The target was the bacterial large ribosomal subunit protein uL29: MKAKEIRELSAEELEVKLVELKKDLFNLRLQHATNQLDNPTRIADVKRDIARVNTILRERQLAEKA

The starting binder was a nanobody (VHH) of 126 residues: QVQLVETGGGLVQPGGSLRLSCTASGFTSYVPRMRWVRQAPGKGLEWLSGIYVLTGVATYADSVKGRFTISRDNAKNTLYLQMNSLQPDDTAVYFCAAKKYTISKESKTIKVLDYWGQGTQVTVSS

Computed backbone of the complex, before any changes:
């Protein structure tokens, strides 16, 4: 995902997205461990998306009340 | 379902400290936002501090910044409020509250549900 796309999401949407990405990463790691993952670069891509979402989400959360 | 139970309230002398606990049960894969809110006698609700469970970001109201610390123990699924340098105007019922997200498939939107505990009394008096 591009940073512009991530910044268009609401804080709630970003929290849900982050949970979904972490689930995706878990499943990809399981597929890799069982030799079922054809494209292992997908793991790196999901990790990058997690980092971007987490950075933007933390920036917003510091500016608002929980 | 989500249930929140506060403990740790009581009577304390001015300048004293208390640690409030909020034990949460029924959380699912959705990540709650948790907060402490108090209500002094005859007053409205006052937000004190909040924490975002997934990222660990914590924020504070100016009235308690530097005296109160919010924290969470993931293993015990328990939210804490460490209260230091307590004064008589900190006397209140202290509530733990949490927001839970669900996805509505019908409208393809995120619904936010708000859960509150029963509260615990904190009294600061000589």
């Amino acid at each position: 995902m591009k940073a512009k796309e991530i910044r268009e999401l609401s804080a709630e949407e970003l929290e849900v997205k982050l949970v979904e990405l972490k689930k995706d990463l878990f499943n990809l790691r399981l597929q890799h461990a069982t030799n079922q993952l054809d494209n292992p670069t997908r793991i790196a891509d999901v990790k990058r998306d997690i980092a971007r979402v987490n950075t933007i989400l933390r920036e917003r959360q510091l500016a608002e009340k929980a | 379902q989500v249930q929140l139970v506060e403990t740790g309230g009581g009577l304390v002398q001015p300048g004293g400290s208390l640690r409030l606990s909020c034990t949460a049960s029924g959380f699912t894969s959705y990540v709650p936002r948790m907060r402490w809110v108090r209500q002094a006698p005859g007053k409205g609700l006052e937000w004190l501090s909040g924490i975002y469970v997934l990222t660990g970001v914590a924020t504070y109201a100016d009235s308690v910044k530097g005296r109160f610390t919010i924290s969470r123990d993931n293993a015990k699924n328990t939210l804490y409020l460490q209260m230091n340098s307590l004064q008589p105007d900190d006397t209140a019922v202290y509530f733990c509250a949490a927001k839970k997200y669900t996805i509505s498939k019908e409208s393809k939107t995120i619904k936010v549900l708000d859960y509150w505990g029963q509260g615990t009394q904190v009294t600061v008096s000589s």

The site considered here lay mostly on the target's helices. One stretch mixed charged residues (Glu12, Glu13, Glu15, Lys22) with aliphatic ones (Val16, Leu18, Val19). Another presented Asn54, Leu57, Arg58, Gln61 and Leu62, followed by a loop of Glu64, Lys65 and Ala66.

All structures and binding effects described here were predicted by a model, and none is an experimental finding. Each trial mutated the reference, meaning the best nanobody so far. The first reference was the starting design, which could not be placed reliably on the target. Residues are numbered sequentially along each chain, without an antibody numbering scheme.

## Trial 1: R35K and Y52I

R35K in CDR1 and Y52I in CDR2 together came out behind in the prediction. The first kept a positive charge, and the second exchanged an aromatic ring for a branched aliphatic group. Neither design had a dependable pose, so no contact could explain the result.

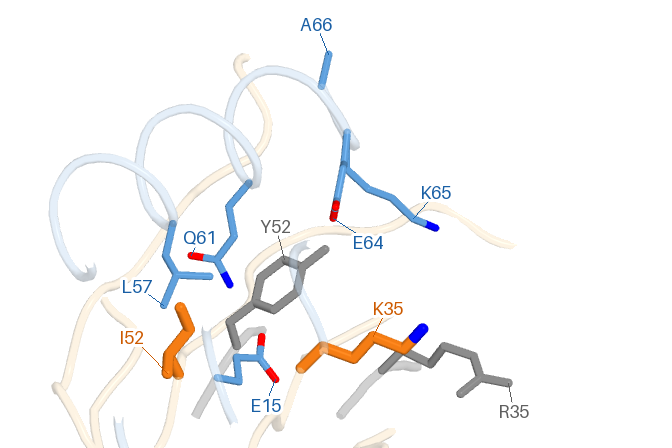
Y52I and R35K with target Glu15, Gln61 and Ala66, showing old side chains in gray, new ones in orange and target residues in blue. Only one of the repeated predictions is pictured each time, with dashes for its possible hydrogen bonds; the text goes by what most predictions agree on, which may be fewer bonds.

## Trial 2: R33Y

R33Y, in CDR1, came out behind the reference in the prediction. A large neutral ring replaced a long cation, and the nanobody's position remained uncertain.

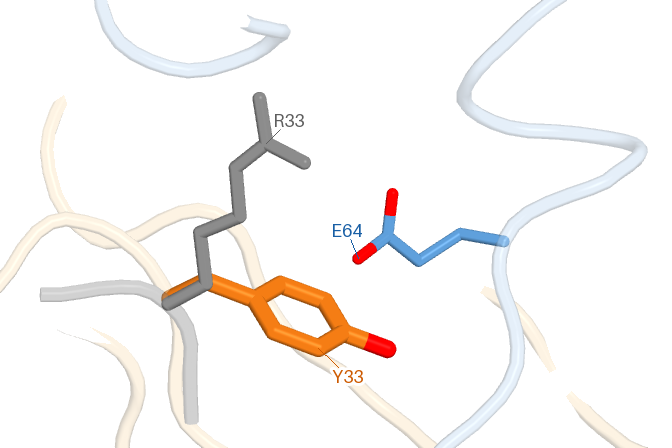
R33Y with target Glu64, the old binder laid onto the new pose.

## Trial 3: R35N

The prediction put R35N behind. This CDR1 side chain became shorter and lost its charge, but there was still no credible interface to interpret.

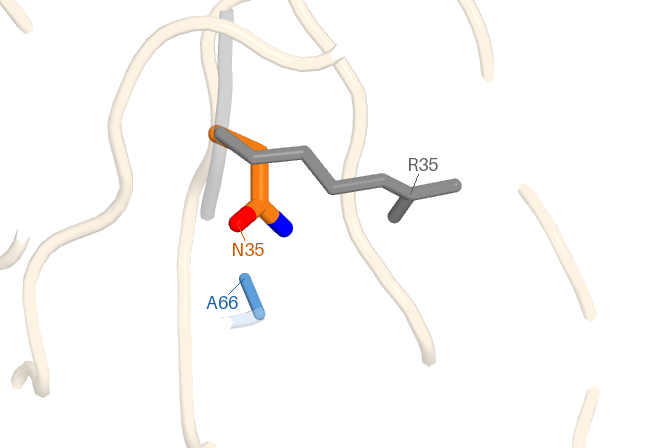
R35N with target Ala66, the old binder laid onto the new pose.

## Trial 4: T55M and V57E

With T55M and V57E in CDR2, the nanobody came out behind in the prediction. Two compact, branched side chains gave way to longer ones, one of them acidic. The binding mode stayed unresolved, and their effects could not be separated.

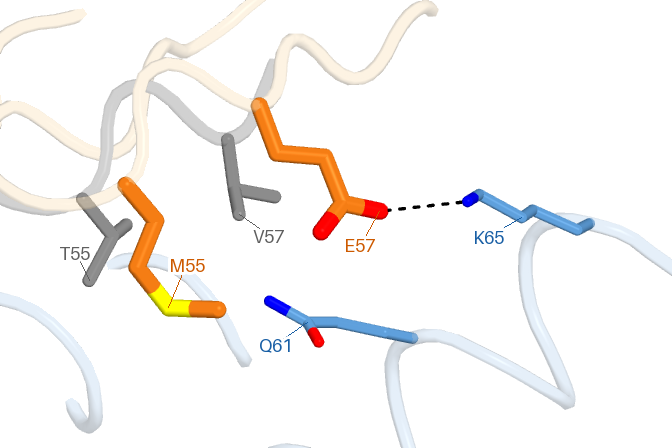
T55M and V57E with target Gln61 and Lys65, the old binder laid onto the new pose.

## Trial 5: R33P

R33P came out about level in the prediction and was not kept. Proline removed a charge and restricted the CDR1 backbone without settling the nanobody on the target.

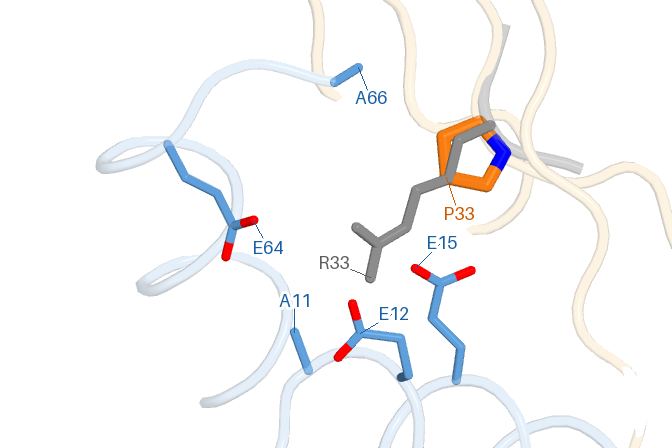
R33P with target Glu12, Glu15, Glu64 and Ala66.

## Trial 6: R33Y, Y52N and L54E

Combining R33Y in CDR1 with Y52N and L54E in CDR2 left the design behind in the prediction. The loops shifted toward negative charge, but no trustworthy contacts linked this to the outcome.

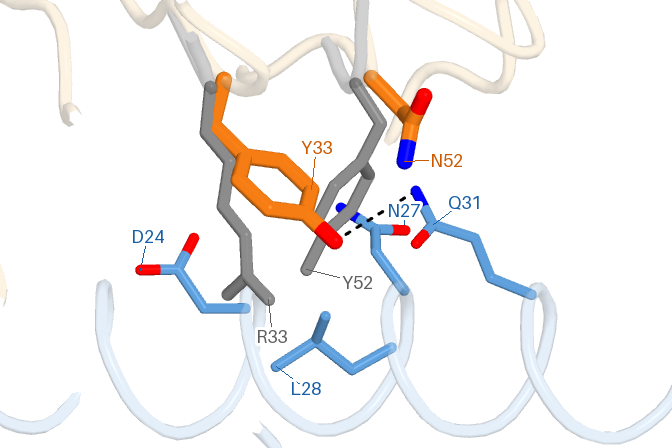
R33Y and Y52N with target Asp24, Asn27, Leu28 and Gln31, the old binder laid onto the new pose.

## Trial 7: G50P

G50P, at the start of CDR2, fell behind in the prediction. Proline adds bulk and removes a backbone hydrogen-bond donor. Either might have mattered, although the pose was too uncertain to tell.

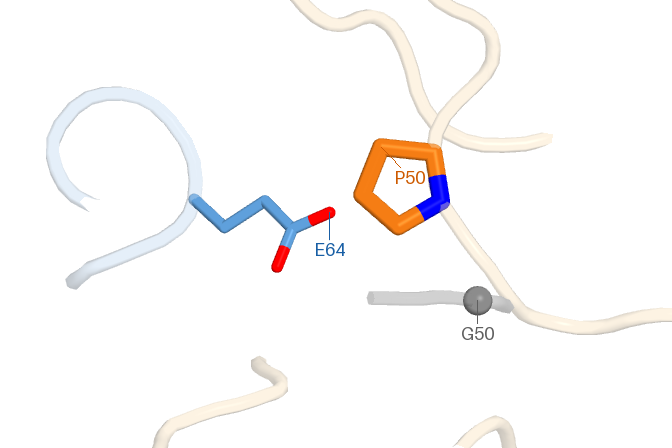
G50P with target Glu64, the old binder laid onto the new pose.

## Trial 8: R35S and V57Y

R35S in CDR1, paired with V57Y in CDR2, came out behind in the prediction. One side chain shrank and the other grew, with no defined interface to explain the loss. The starting design remained the reference.

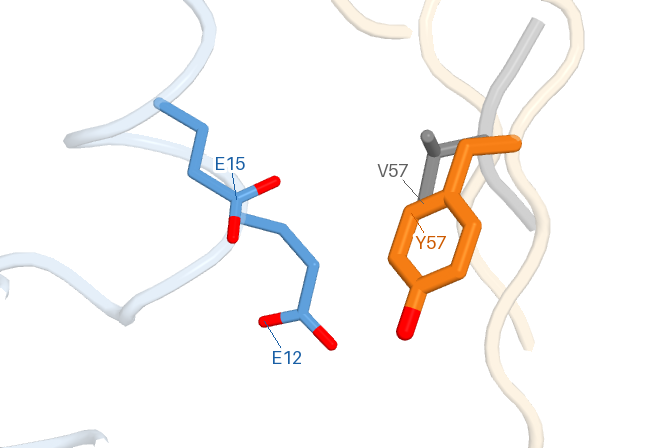
V57Y with target Glu12 and Glu15, the old binder laid onto the new pose.

## Trial 9: S29G and R33S

S29G and R33S, both in CDR1, came out ahead in the prediction and were carried forward. The nanobody now had a defined pose, in which its Ser33 hydrogen-bonded to target Glu12 and lay against both Glu12 and Ala66. Its Gly29 made no lasting target contact.

A small hydroxyl-bearing side chain may have fitted where arginine and tyrosine were too bulky and proline offered no donor. Glycine could also have helped by reshaping the loop, so the gain belonged to the pair.

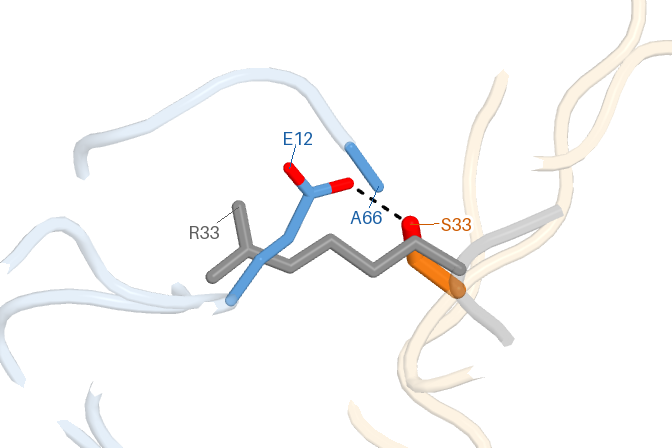
R33S with target Glu12 and Ala66, the old binder laid onto the new pose.

## Trial 10: P32I, G50A and K99G

P32I, G50A and K99G, one in each CDR, came out far behind in the prediction. In the reference, binder Pro32 rested against target Glu12, Glu15 and Val16, binder Gly50 grazed target Ala66, and binder Lys99 formed a salt bridge with target Glu12. The variant had no reliable pose. Loss of the charge pair and altered packing were both plausible causes.

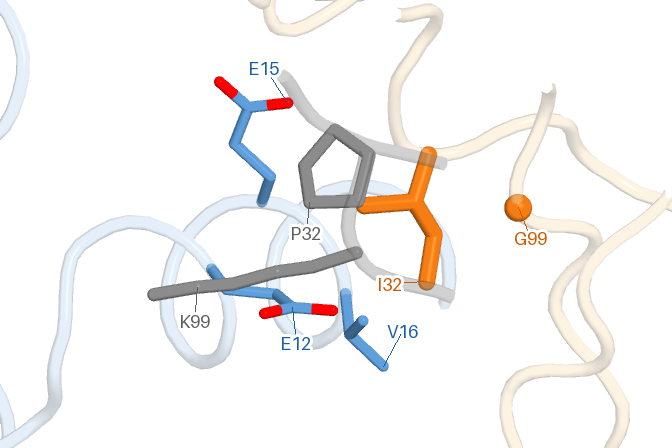
P32I and K99G with target Glu12, Glu15 and Val16.

## Trial 11: Y52W

The prediction placed Y52W, in CDR2, behind the reference. Binder Tyr52 had contacted target Ala11, Glu12, Gln61 and Ala66 and hydrogen-bonded to the backbone of target Glu64. With tryptophan, the pose became uncertain. The larger ring, lacking a hydroxyl, perhaps could not reproduce those interactions in this setting.

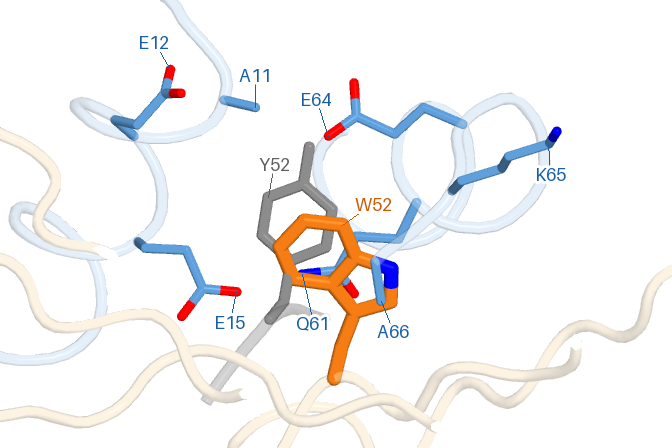
Y52W with target Ala11, Glu12, Gln61, Glu64 and Ala66.

## Trial 12: S33T, I51L and L54A

S33T in CDR1, with I51L and L54A in CDR2, came out behind in the prediction. Binder Ser33 had hydrogen-bonded to target Glu12, while binder Ile51 only brushed target Ala66. Binder Leu54 had met target Glu15 through packing and a backbone hydrogen bond. The variant could not be placed reliably, possibly because threonine added bulk or alanine removed packing surface.

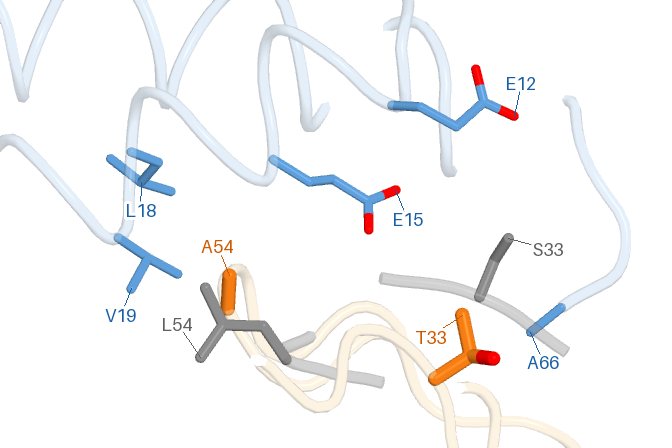
L54A and S33T with target Glu12, Glu15, Leu18, Val19 and Ala66.

## Trial 13: Y30N, L54K and Y101F

A design bearing Y30N, L54K and Y101F, spread over the three CDRs, finished far behind in the prediction. Binder Tyr30 had covered target Glu15, Val16 and Val19 and hydrogen-bonded to that glutamate, which binder Leu54 also contacted. Binder Tyr101 had lain against target Glu12 and Val16, with a hydrogen bond to Glu12.

No dependable pose survived. Polar replacements at binder positions 30 and 54 may have suited this partly nonpolar helix poorly, but no mutation was isolated.

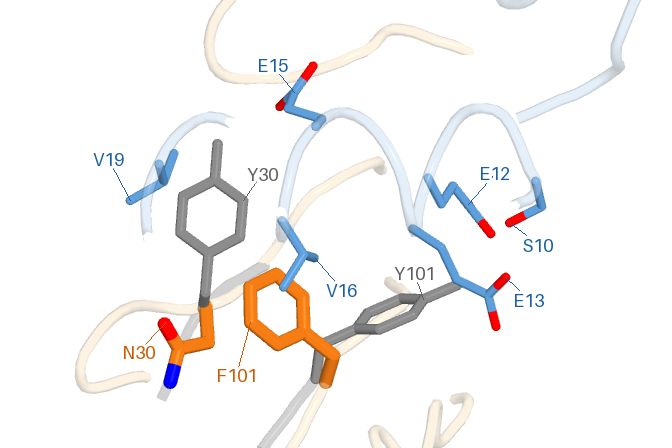
Y101F and Y30N with target Glu12, Glu15, Val16 and Val19, the variant laid onto the earlier design's pose.

## Trial 14: Y30I, P32S and Y52W

Y30I and P32S in CDR1, together with Y52W in CDR2, came out ahead in the prediction and gave the new reference. Binder Ile30 kept the packing against target Val16 and Val19 but lost tyrosine's contacts with Glu15. Binder Ser32 gave up proline's packing and supplied its own hydrogen bond to that glutamate. Binder Trp52 retained contact with target Gln61 and Ala66, losing Ala11, Glu12 and the bond to Glu64.

The interface also shifted elsewhere. Binder Leu54 reached target Val19 but lost its backbone bond to Glu15, and binder Ser33 let go of target Glu12. Binder Thr55 and Val57 both settled against target Arg58.

Since Y52W alone had fallen behind, the CDR1 mutations either accommodated the tryptophan or outweighed its cost.

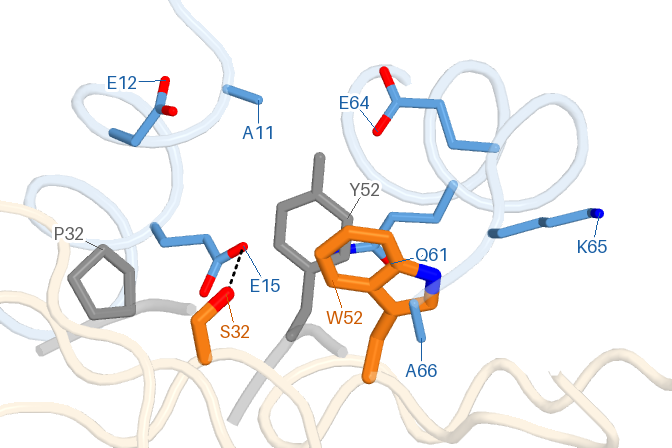
Y52W and P32S with target Glu12, Glu15, Gln61 and Ala66.

## Trial 15: Y101L

Y101L, in CDR3, moved the design ahead in the prediction and was kept. In the current reference, binder Tyr101 lay against target Glu12 and Glu15 and hydrogen-bonded to the latter. Leucine preserved both packing contacts without the bond.

Glutamate has methylene groups that can meet an aliphatic side chain, and an exposed hydrogen bond often adds little because water competes for it. Leucine may therefore have fitted more easily at little cost, although no new contact explained the gain.

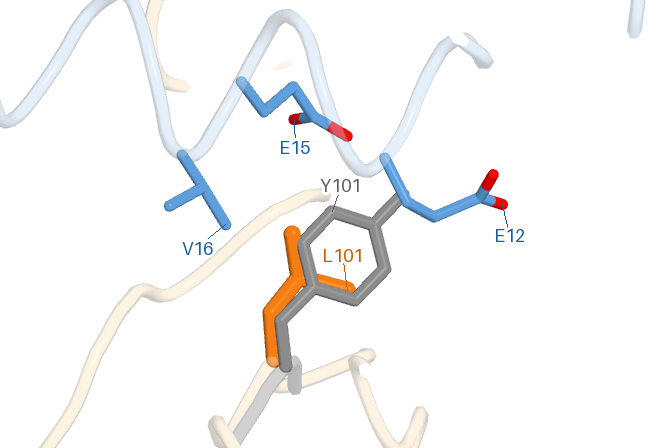
Y101L with target Glu12, Glu15 and Val16.

## Trial 16: L54F

With L54F in CDR2, the nanobody came out behind in the prediction. Leucine had nestled among target Glu15, Leu18 and Val19. Phenylalanine kept only Val19 and added a backbone hydrogen bond to target Lys22. The flat ring probably matched the helix less well than the branched chain, and the new bond apparently did not compensate.

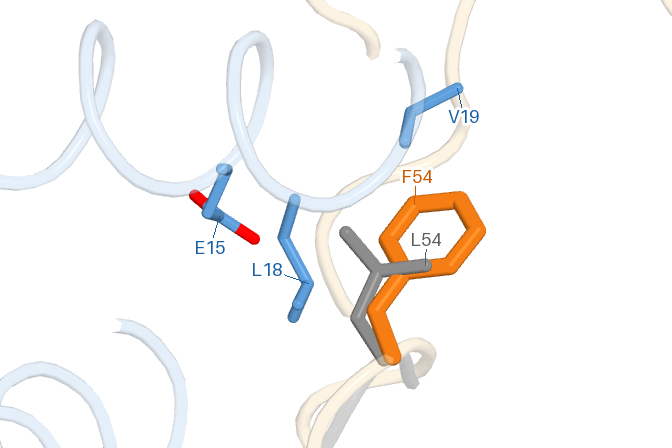
L54F with target Glu15, Leu18 and Val19.

## Trial 17: I103V and L113V

The CDR3 pair I103V and L113V ran about level with the reference in the prediction and was not adopted. Binder position 103 contacted target Val16 with either side chain, while position 113 had no consistent target contact in either design. Binder Lys99 regained a salt bridge with target Glu12, without a net benefit to the variant.

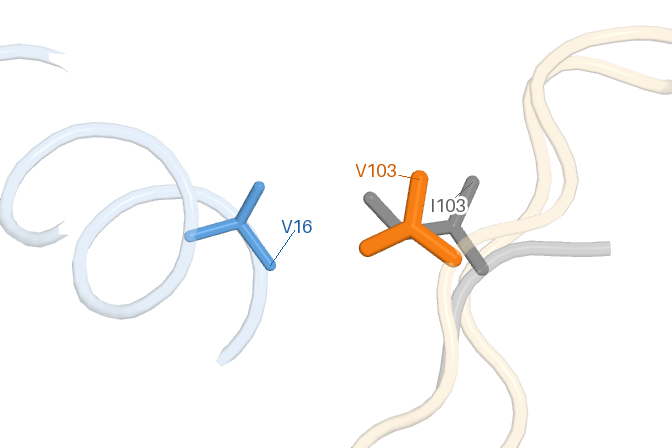
I103V with target Val16.

## Trial 18: G50M

G50M, in CDR2, came out behind in the prediction. Glycine had only skimmed target Ala66, and methionine made no persistent target contact. Binder Ser33 and Arg35 both lost their packing against that alanine, while the framework's Trp47 moved its packing from target Lys65 to Ala66. A side chain here may have crowded the space around the target's tail, consistent with the earlier proline and alanine variants.

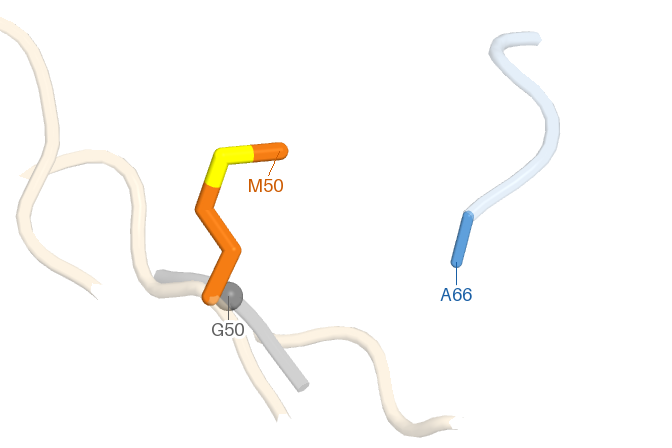
G50M with target Ala66.

## The resulting nanobody

The best design overall came from trial 15: QVQLVETGGGLVQPGGSLRLSCTASGFTGIVSSMRWVRQAPGKGLEWLSGIWVLTGVATYADSVKGRFTISRDNAKNTLYLQMNSLQPDDTAVYFCAAKKLTISKESKTIKVLDYWGQGTQVTVSS

It carried S29G, Y30I, P32S, R33S, Y52W and Y101L and came out far ahead of the start in the prediction. Its interface was modelled with moderate confidence.

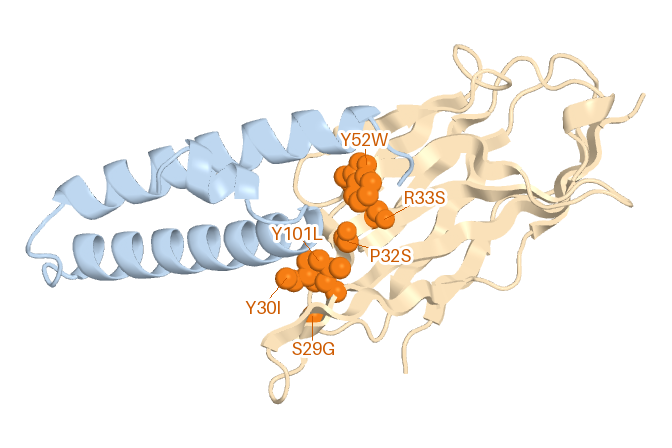
The whole final complex, with the target in pale blue, the binder in pale orange and side chains that differ from the start as orange spheres.

## What the predictions favored

Along the target helix from Glu12 to Val19, the predictions favored mainly aliphatic side chains, despite its acidic residues. Binder Leu54 covered target Glu15, Leu18 and Val19, and binder Leu101 met target Glu12 and Glu15. At both positions, a single mutation showed leucine ahead of an aromatic residue. Binder Ile30, Ile103 and Ile110 gathered around target Val16, with valine apparently tolerated at 103. Binder Ser32 added a small hydrogen-bond donor for target Glu15, although it and Ile30 were tested only in combination.

On the other helical stretch, the binder's compact Thr55 and Val57 packed against target Arg58 and Gln61, with Thr55 hydrogen-bonding to both. Target Ala66 was held by binder Ser33, Arg35 and Trp52, and its backbone by a hydrogen bond from binder Trp47. The favored arrangement here had a small residue at binder position 33, an aromatic ring at 52 and glycine at 50.

The predictions argued against adding a side chain at binder position 50, replacing Arg35, or placing tyrosine at 33 or phenylalanine at 54. Charged or shortened side chains at 54 and longer ones at 55 and 57 also fell behind, though only alongside other mutations. Overall, well-matched packing appeared to count for more in predicted binding than an additional hydrogen bond or salt bridge.